Biochemist: The target is a bacterial DUF1572 domain-containing protein, possibly just one domain of it. The site is a mostly helical surface, and the binder is a nanobody.

Target sequence: MTKSFIENYHADALSSFCNAKKLAERAIEQVSDEEFFATIDEEANSVALIVKHIAGNLRSRWSDFLTNDGEKADRNRDTEFELIEDTRASLMQFWEEGWQILFSAIEPLTEEDFSKTVTIRGEPHSIIEAINRQLTHYSYHVGQIVFLAKHFRSNEWKTLSIAKNRSAEFNQFVGSGKAGDKKGVEGGLDFSDRDGNP

Starting nanobody: QVQLQESGGGLVQPGGSLRLSCAASGSISRFELMGWYRQPPGKQREWVATINDMGDTFYADSVKGRFAISRDNAKNTVYLQMNDLKPEDTAVYYCNALLGGRRSWGQGTQVTVSS

The predicted pose of the binder on its target:
Amino acid sequence: MTKSFIENYHADALSSFCNAKKLAERAIEQVSDEEFFATIDEEANSVALIVKHIAGNLRSRWSDFLTNDGEKADRNRDTEFELIEDTRASLMQFWEEGWQILFSAIEPLTEEDFSKTVTIRGEPHSIIEAINRQLTHYSYHVGQIVFLAKHFRSNEWKTLSIAKNRSAEFNQFVGSGKAGDKKGVEGGLDFSDRDGNP
Amino acid sequence: QVQLQESGGGLVQPGGSLRLSCAASGSISRFELMGWYRQPPGKQREWVATINDMGDTFYADSVKGRFAISRDNAKNTVYLQMNDLKPEDTAVYYCNALLGGRRSWGQGTQVTVSS
Repeated sequence: MTKSFIENYHADALSSFCNAKKLAERAIEQVSDEEFFATIDEEANSVALIVKHIAGNLRSRWSDFLTNDGEKADRNRDTEFELIEDTRASLMQFWEEGWQILFSAIEPLTEEDFSKTVTIRGEPHSIIEAINRQLTHYSYHVGQIVFLAKHFRSNEWKTLSIAKNRSAEFNQFVGSGKAGDKKGVEGGLDFSDRDGNP
Repeated sequence: QVQLQESGGGLVQPGGSLRLSCAASGSISRFELMGWYRQPPGKQREWVATINDMGDTFYADSVKGRFAISRDNAKNTVYLQMNDLKPEDTAVYYCNALLGGRRSWGQGTQVTVSS
């Protein structure tokens, strides 16, 4: 059967969200509970906070996707960036619930649905624009999660090796942009999926 | 080019159970998503359930709590356990698999729920 353009796009969007979720989770599973909540500095978001933000956005954007603007009255954006009484377990449950909502919203979309317009922050979007917007948004944050996981695991190994000069070398390492250094990769995490993507 | 073959459909009384199977001609471990759609008489195909390659499961609201999707990578098979069946579950059920933005579809198996 020849696939239509919309059928191909729909399948590609589902594949892309699936892979973004998988890449994030493979990175998350490799950090300790301490590292999950750690920050590089006072201005950086922890893995935990990024997980909370994505999960909240998933719930808000994809609930009743075709009929609601994701700016519901009960949404509290300030608490999406605070870790009040969150645990790793509660955050990962919130994360899974958010993805459940996304897939339940996207899987049933028909070709007819793709001709509709949704509202995001009061602005009309085509279905493709709305999907692309969120895929870009989540992929950006997934990149942050992967970076942090590689940093903490590499930092942990390095800390065991160089404990005497920890603060100075840590600041220099973070500022140097040595991500992808073969020595760091040799001692670090493998974030590749089965297609070799980090 | 992966071939999918559904089985396990049939006629069942309301409240009954059926288990659908979807056998693949090759390894299913590569597929990002596998799942089930159904086409009720005279209606468009609608989504039922999906399982990803990490074992996460997702369900349409109309089947949550009654249906369970699972996969067995060793047997290259995806299952749909359907419990508490209702007349509105009557449909042709299609297995599907998704890899790299491409879906493959099975030929379908008829499920009829009738008193």

How do they meet?

Structural biologist: Every structure and outcome here comes from computational prediction of the interface, not from measurement. Numbering is sequential along each chain, with no antibody scheme. The binder's CDR1 loop lies against target Leu14, Ser15, Cys18 and Asn19, while CDR2 reaches Lys21, Lys22, Gln100 and Phe103. Binder Tyr37, Thr50 and Arg103 surround target Glu107.

Biochemist: What does phenylalanine in place of binder Met54 do?

Structural biologist: It is predicted to impair binding. Both side chains rest against target Lys22 from CDR2, and new contacts appear elsewhere, so the contacts leave the decline unexplained.

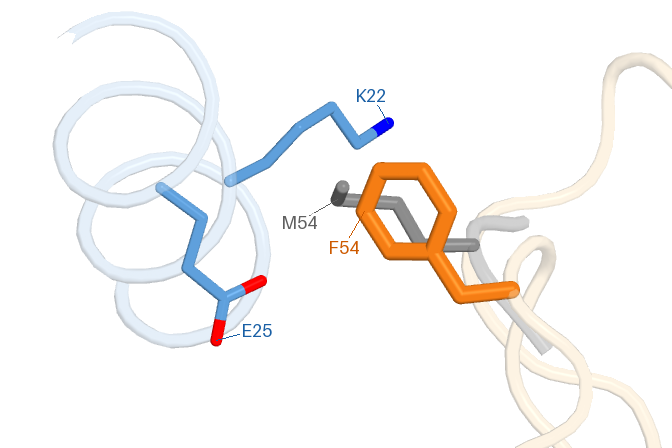
Phenylalanine (orange) in place of Met54 (gray), with target Lys22 and Glu25 in blue. Here and below, any dashes link polar atoms that lie close in one sampled model; only those that persist from model to model count as bonds in the text.

Biochemist: And phenylalanine in place of Ser29, in CDR1?

Structural biologist: The ranking is essentially unchanged. Neither residue keeps a consistent contact with the target, so the ring seems to add nothing. Ser29 stays.

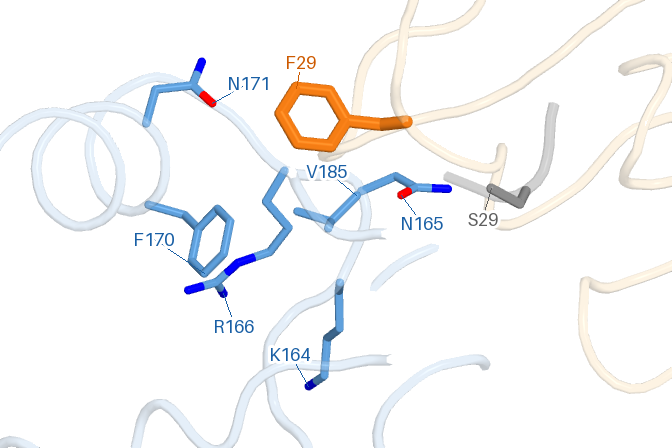
Phenylalanine in place of Ser29, with the old binder overlaid on the new pose and target Arg166, Phe170 and Val185 drawn.

Biochemist: What about aspartate in place of Phe58, in CDR2?

Structural biologist: That variant ranks far lower. Phe58 lies against target Gln100 and Phe103, whereas the variant has no reliably predicted placement. A small, charged side chain is probably a poor replacement for a ring covering nonpolar surface.

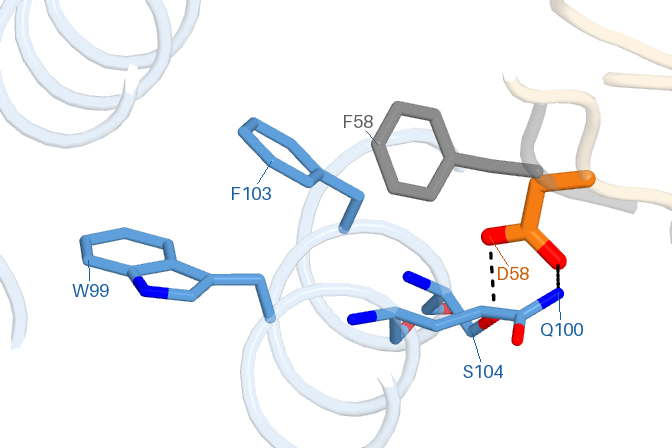
Aspartate in place of Phe58, with target Trp99, Gln100, Phe103 and Ser104.

Biochemist: Tryptophan in place of Asp53, in the same loop?

Structural biologist: It is expected to be a much weaker binder. Asp53 forms a salt bridge with target Lys22, and with tryptophan the binder's position becomes uncertain. Lost charge, added bulk or both could be responsible.

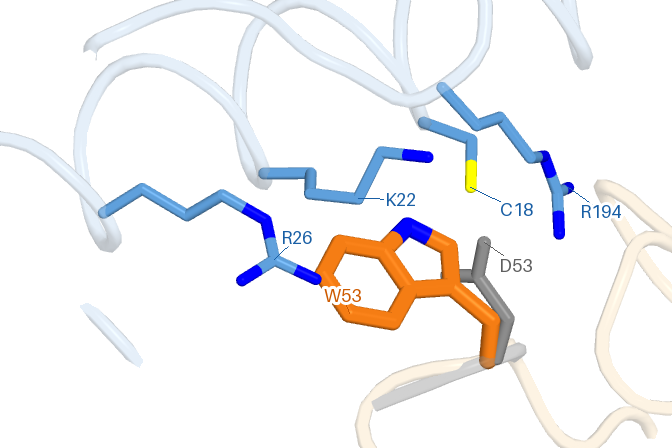
Tryptophan in place of Asp53, overlaid on the earlier pose, with target Cys18, Lys22 and Arg26.

Biochemist: How does phenylalanine in place of Leu33 fare?

Structural biologist: It ranks lower. This CDR1 leucine sits against target Leu14 and Cys18; phenylalanine keeps both and also reaches target Phe103. The rigid ring may fit less comfortably, though the contacts alone don't show why.

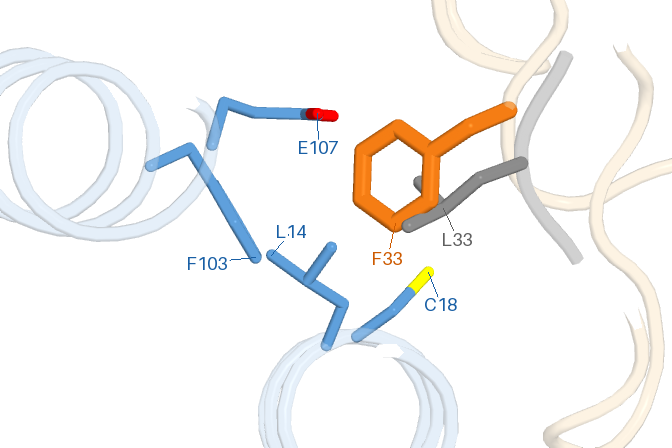
Phenylalanine in place of Leu33, with target Leu14, Cys18, Phe103 and Glu107.

Biochemist: Suppose that substitution comes with asparagine in place of Arg30, lysine in place of Met54 and asparagine in place of Gly100?

Structural biologist: The set is predicted to impair binding severely, and no dependable pose emerges. Beforehand, Arg30 has no regular partner and Gly100 only grazes target Ser15. Lys54 might repel target Lys22, and Phe33 is already unfavorable alone, but their shares can't be separated.

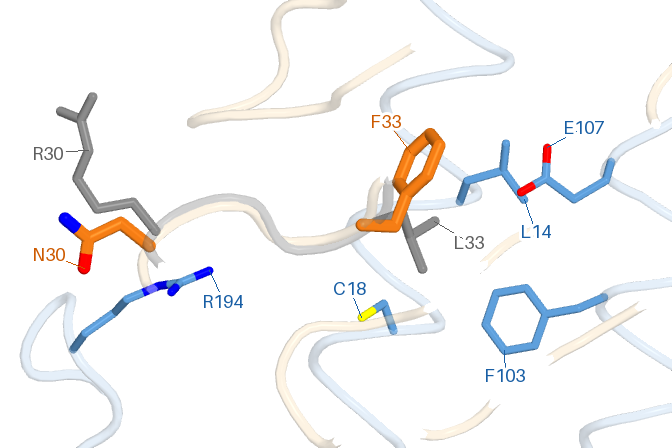
Phenylalanine in place of Leu33 and asparagine in place of Arg30, overlaid on the earlier pose, with target Leu14, Cys18, Phe103 and Arg194.

Biochemist: What happens with lysine in place of Thr50?

Structural biologist: The ranking falls sharply. Thr50, in CDR2, nestles against target Glu107 and hydrogen-bonds to it. Lysine offers a complementary charge, yet the complex can't be modelled with confidence, perhaps because the side chain is too long for this spot.

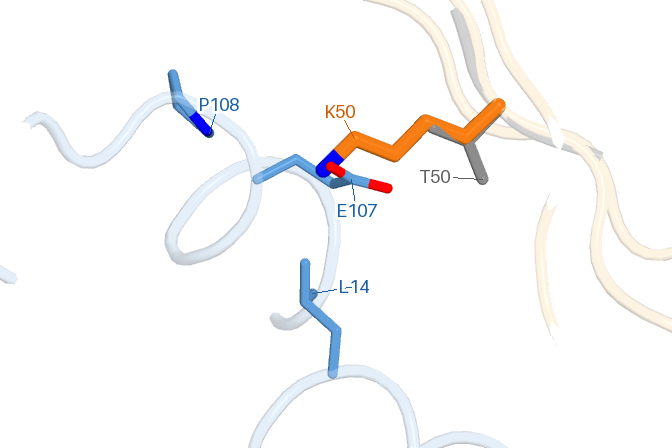
Lysine in place of Thr50, overlaid on the earlier pose, with target Leu14, Glu107 and Pro108.

Biochemist: And aspartate in place of Met54?

Structural biologist: It is predicted to improve binding, and this variant replaces the start as the working design. Packing against target Lys22 gives way to proximity to Glu25, a like charge, which hardly explains the gain. Possibly the target's nearby Lys21, Lys22 and Arg26 favor an acid overall. Elsewhere, binder Glu32 gains contact with target Cys18 but loses its hydrogen bond to Asn19, and the binder's Gly101 backbone bonds to target Ser15.

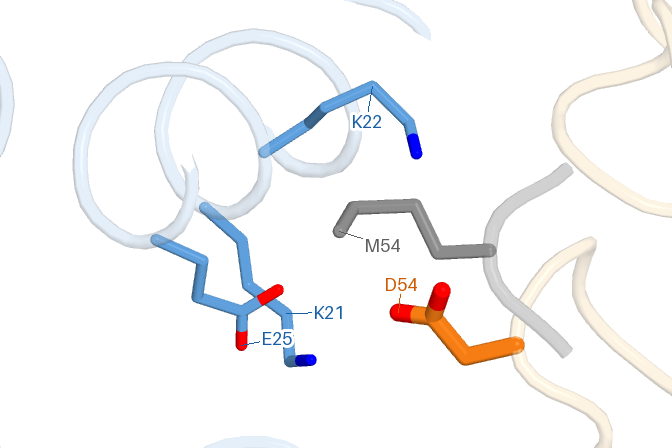
Aspartate in place of Met54, with target Lys21, Lys22 and Glu25.

Biochemist: Within CDR2, what about isoleucine in place of Thr50, glutamate in place of both Asp53 and Asp56, and asparagine in place of Asp54?

Structural biologist: That ranks far below the working design, with no trustworthy pose. Isoleucine can't make threonine's hydrogen bond to target Glu107, asparagine removes a charge, and the longer acids may sit badly near target Lys22 and Glu96. Any of these could matter.

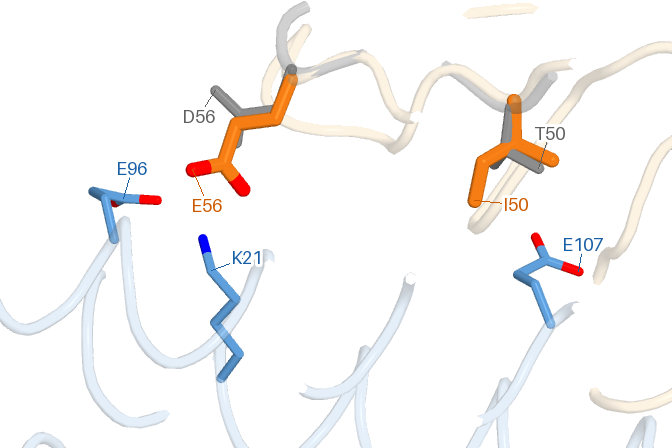
Isoleucine in place of Thr50 and glutamate in place of Asp56, overlaid on the earlier pose, with target Lys21, Glu96 and Glu107.

Biochemist: Glutamine in place of Arg103, in CDR3?

Structural biologist: A weaker binder is expected. Arginine's salt bridge to target Glu107 is exchanged for packing against Ala11, and binder Glu32 loses packing while regaining its bond to target Asn19. Removing a positive charge near an acid plausibly contributes.

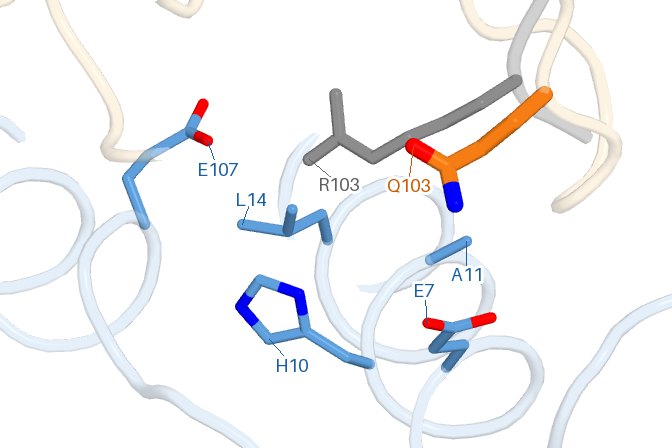
Glutamine in place of Arg103, with target Glu7, His10, Ala11 and Glu107.

Biochemist: How about glycine in place of Glu32, valine in place of Leu33, isoleucine in place of Leu98 and serine in place of Gly101?

Structural biologist: Together they are predicted to impair binding greatly. The binder shifts: these CDR1 and CDR3 positions leave target Ala11, Leu14, Ser15 and Cys18 for the area around Glu97, Gln100 and Ile101, and binder Arg103 loses its salt bridge. Smaller CDR1 side chains may anchor less well, but no substitution is isolated.

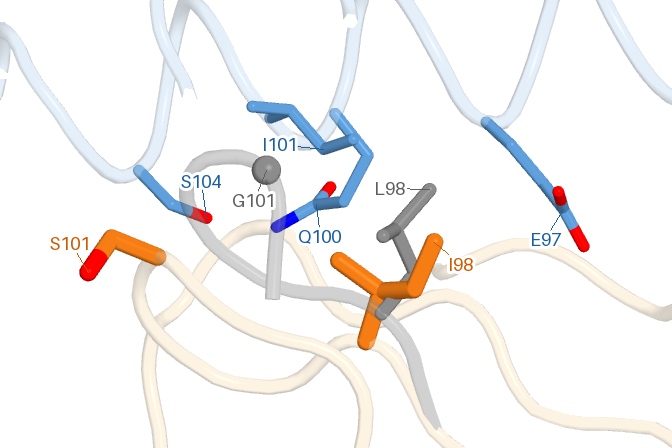
Serine in place of Gly101 and isoleucine in place of Leu98, with the old binder overlaid on the new pose and target Glu97, Gln100, Ile101 and Ser104 drawn.

Biochemist: What does leucine in place of Glu32 do?

Structural biologist: It ranks much lower. Glutamate hydrogen-bonds to target Ser15 and lies against Ser15 and Cys18. Leucine retains only the Ser15 packing, apparently with nothing to offset the loss.

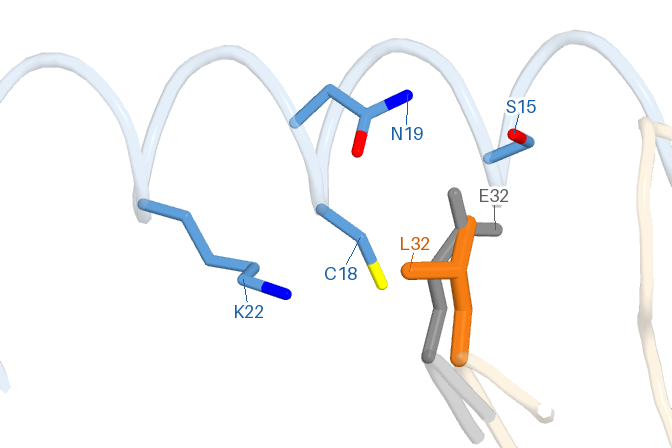
Leucine in place of Glu32, with target Ser15, Cys18, Asn19 and Lys22.

Biochemist: And isoleucine in place of Leu98 by itself?

Structural biologist: This is expected to be a stronger binder, and it becomes the working design, keeping Asp54. Both isomers touch target Ala11 and Leu14, so isoleucine's branching may simply suit that nonpolar patch. Binder Glu32 trades its contact with target Cys18 for a hydrogen bond to Asn19. Binder Arg103 trades its bridge to target Glu107 for a hydrogen bond to His10, suggesting that this particular bridge is dispensable.

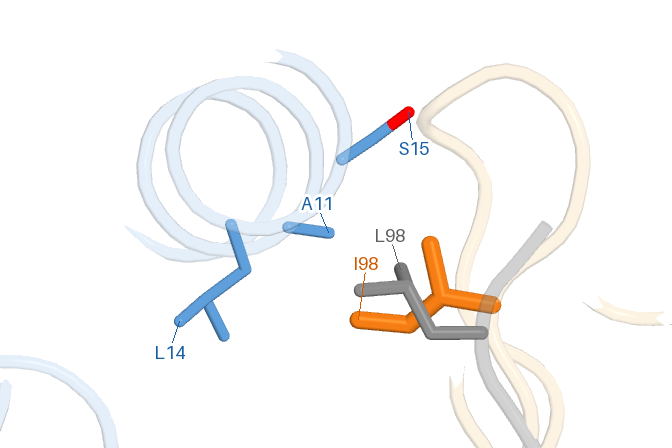
Isoleucine in place of Leu98, with target Ala11, Leu14 and Ser15.

Biochemist: In CDR1, what about serine in place of Ile28, asparagine in place of Arg30, leucine in place of Glu32 and methionine in place of Leu33?

Structural biologist: The combination is predicted to improve binding, and all four join the working design. Leu32 gives up glutamate's hydrogen bonds but lies across target Ser15, Cys18 and Asn19. Met33 keeps target Leu14 and Cys18 and adds Phe103. Positions 28 and 30, previously without regular partners, now brush a target loop at Gly177 and Lys182. Binder Ser29 bonds to that loop's Ala179 backbone, while binder Leu99 and Asn52 meet target Asp181 and Cys18, respectively. Since Leu32 alone does so poorly in the earlier background, its effect may depend on its neighbors, or they may outweigh it. No single substitution can take the credit.

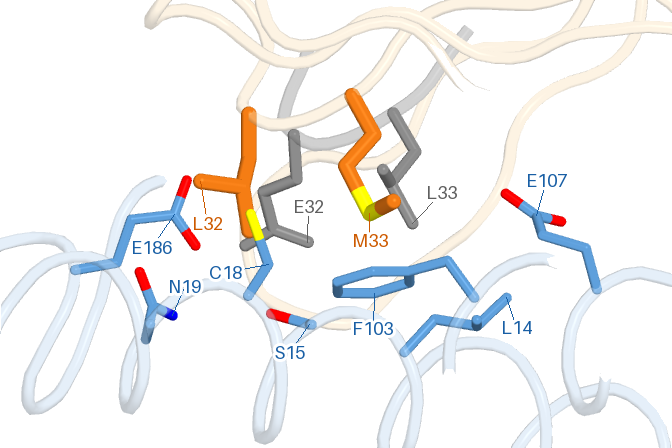
Leucine in place of Glu32 and methionine in place of Leu33, with target Leu14, Ser15, Cys18, Asn19 and Phe103.

Biochemist: What follows from glutamine in place of Ser28, asparagine in place of Phe58, tryptophan in place of Leu99 and methionine in place of Gly101?

Structural biologist: The variant ranks far lower. Asn58 hydrogen-bonds to target Ser104 but lacks the ring's packing on Gln100 and Phe103. Gln28 and Trp99 have no lasting hold on the target loop, although Met101 reaches target Asp12. Binder Ser29 and Tyr37 also lose their bonds to target Ala179 and Glu107. Losing Phe58 is a plausible cause, given the aspartate result, but not an isolated one.

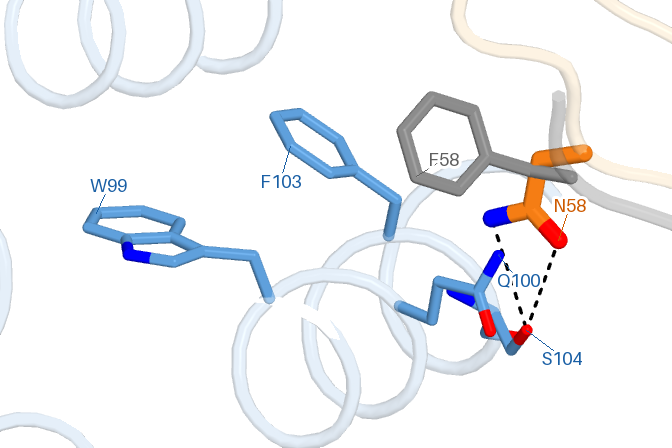
Asparagine in place of Phe58, with target Trp99, Gln100, Phe103 and Ser104.

Biochemist: Valine in place of Phe31?

Structural biologist: Predicted binding is about the same, so Phe31 remains. Neither side chain engages the target consistently from this CDR1 position. Hydrogen bonds from binder Ser29 and Gly100 to target Ala179 and Lys183 disappear without evident cost.

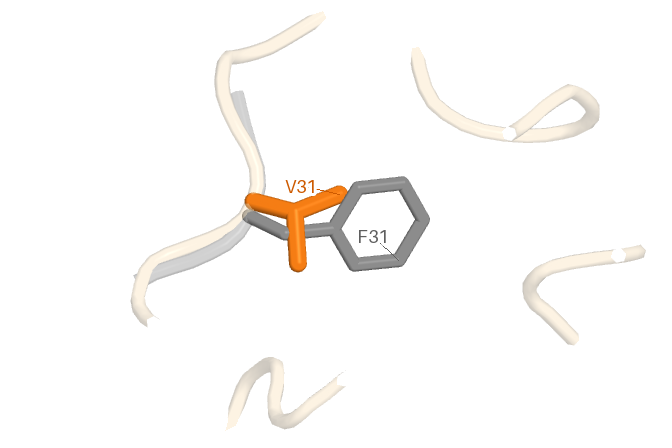
Valine in place of Phe31, with no target residue near enough to draw.

Biochemist: And glutamine in place of Leu32, phenylalanine in place of Met33, serine in place of Asp56 and aspartate in place of Gly100?

Structural biologist: That is expected to be a weaker binder. Gln32 hydrogen-bonds to target Ser15 and Asn19, and Phe33 adds contact with target Glu107. Ser56 swaps a salt bridge with target Lys21 for a hydrogen bond to Gln100, leaving binder Asp54 to pair with that lysine. Asp100 loses glycine's backbone bonds to target Lys183 and Glu186. The pose moves, and binder Tyr37 and Ser29 lose their bonds to target Glu107 and Ala179, so the losses seem to outweigh the gains.

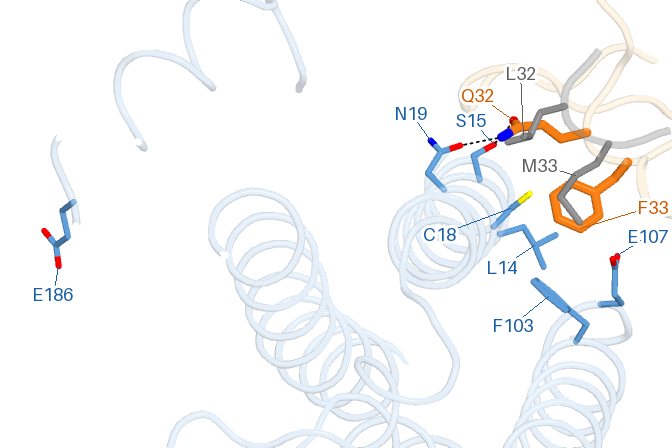
Phenylalanine in place of Met33 and glutamine in place of Leu32, with target Leu14, Ser15, Cys18, Asn19, Phe103 and Glu107.

Biochemist: Which design ranks highest overall?

Structural biologist: The working design carrying Ser28, Asn30, Leu32, Met33, Asp54 and Ile98. It ranks far above the start, and its interface is confidently predicted.

Final sequence: QVQLQESGGGLVQPGGSLRLSCAASGSSSNFLMMGWYRQPPGKQREWVATINDDGDTFYADSVKGRFAISRDNAKNTVYLQMNDLKPEDTAVYYCNAILGGRRSWGQGTQVTVSS

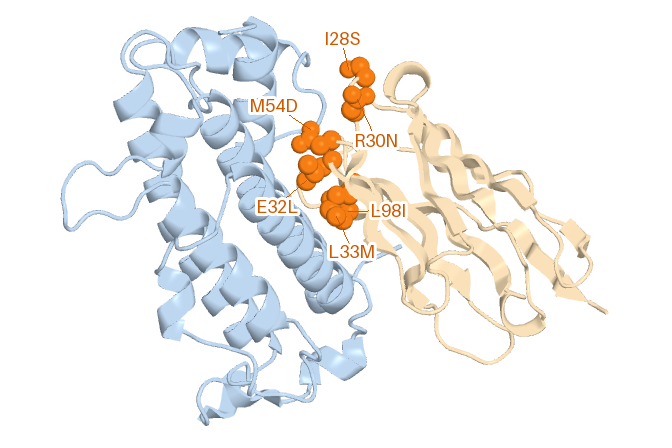
The whole final complex, with the target pale blue, the binder pale orange and side chains that differ from the start as orange spheres.

Biochemist: So what does this target want from a binder?

Structural biologist: The predictions favor well-fitted nonpolar side chains on the target's helices: binder Ile98 on Ala11 and Leu14, and the Phe58 ring on Gln100 and Phe103. Leu32 and Met33 cover the area around target Cys18, but are supported only as a set with Ser28 and Asn30.

They also favor short acids at binder positions 53, 54 and 56, which in the final model pair with target Lys22, Arg26 and Lys21, respectively. Around target Glu107, they favor the hydroxyls of binder Tyr37 and Thr50, a positive Arg103 and packing from Trp47.

The binder changes to avoid are phenylalanine at 33 or 54, tryptophan at 53, lysine at 50, a small polar residue at 58 and leucine at 32 on its own. The substitutions at 29 and 31 make little difference. Throughout, shape and charge in context appear to matter more than simply adding contacts.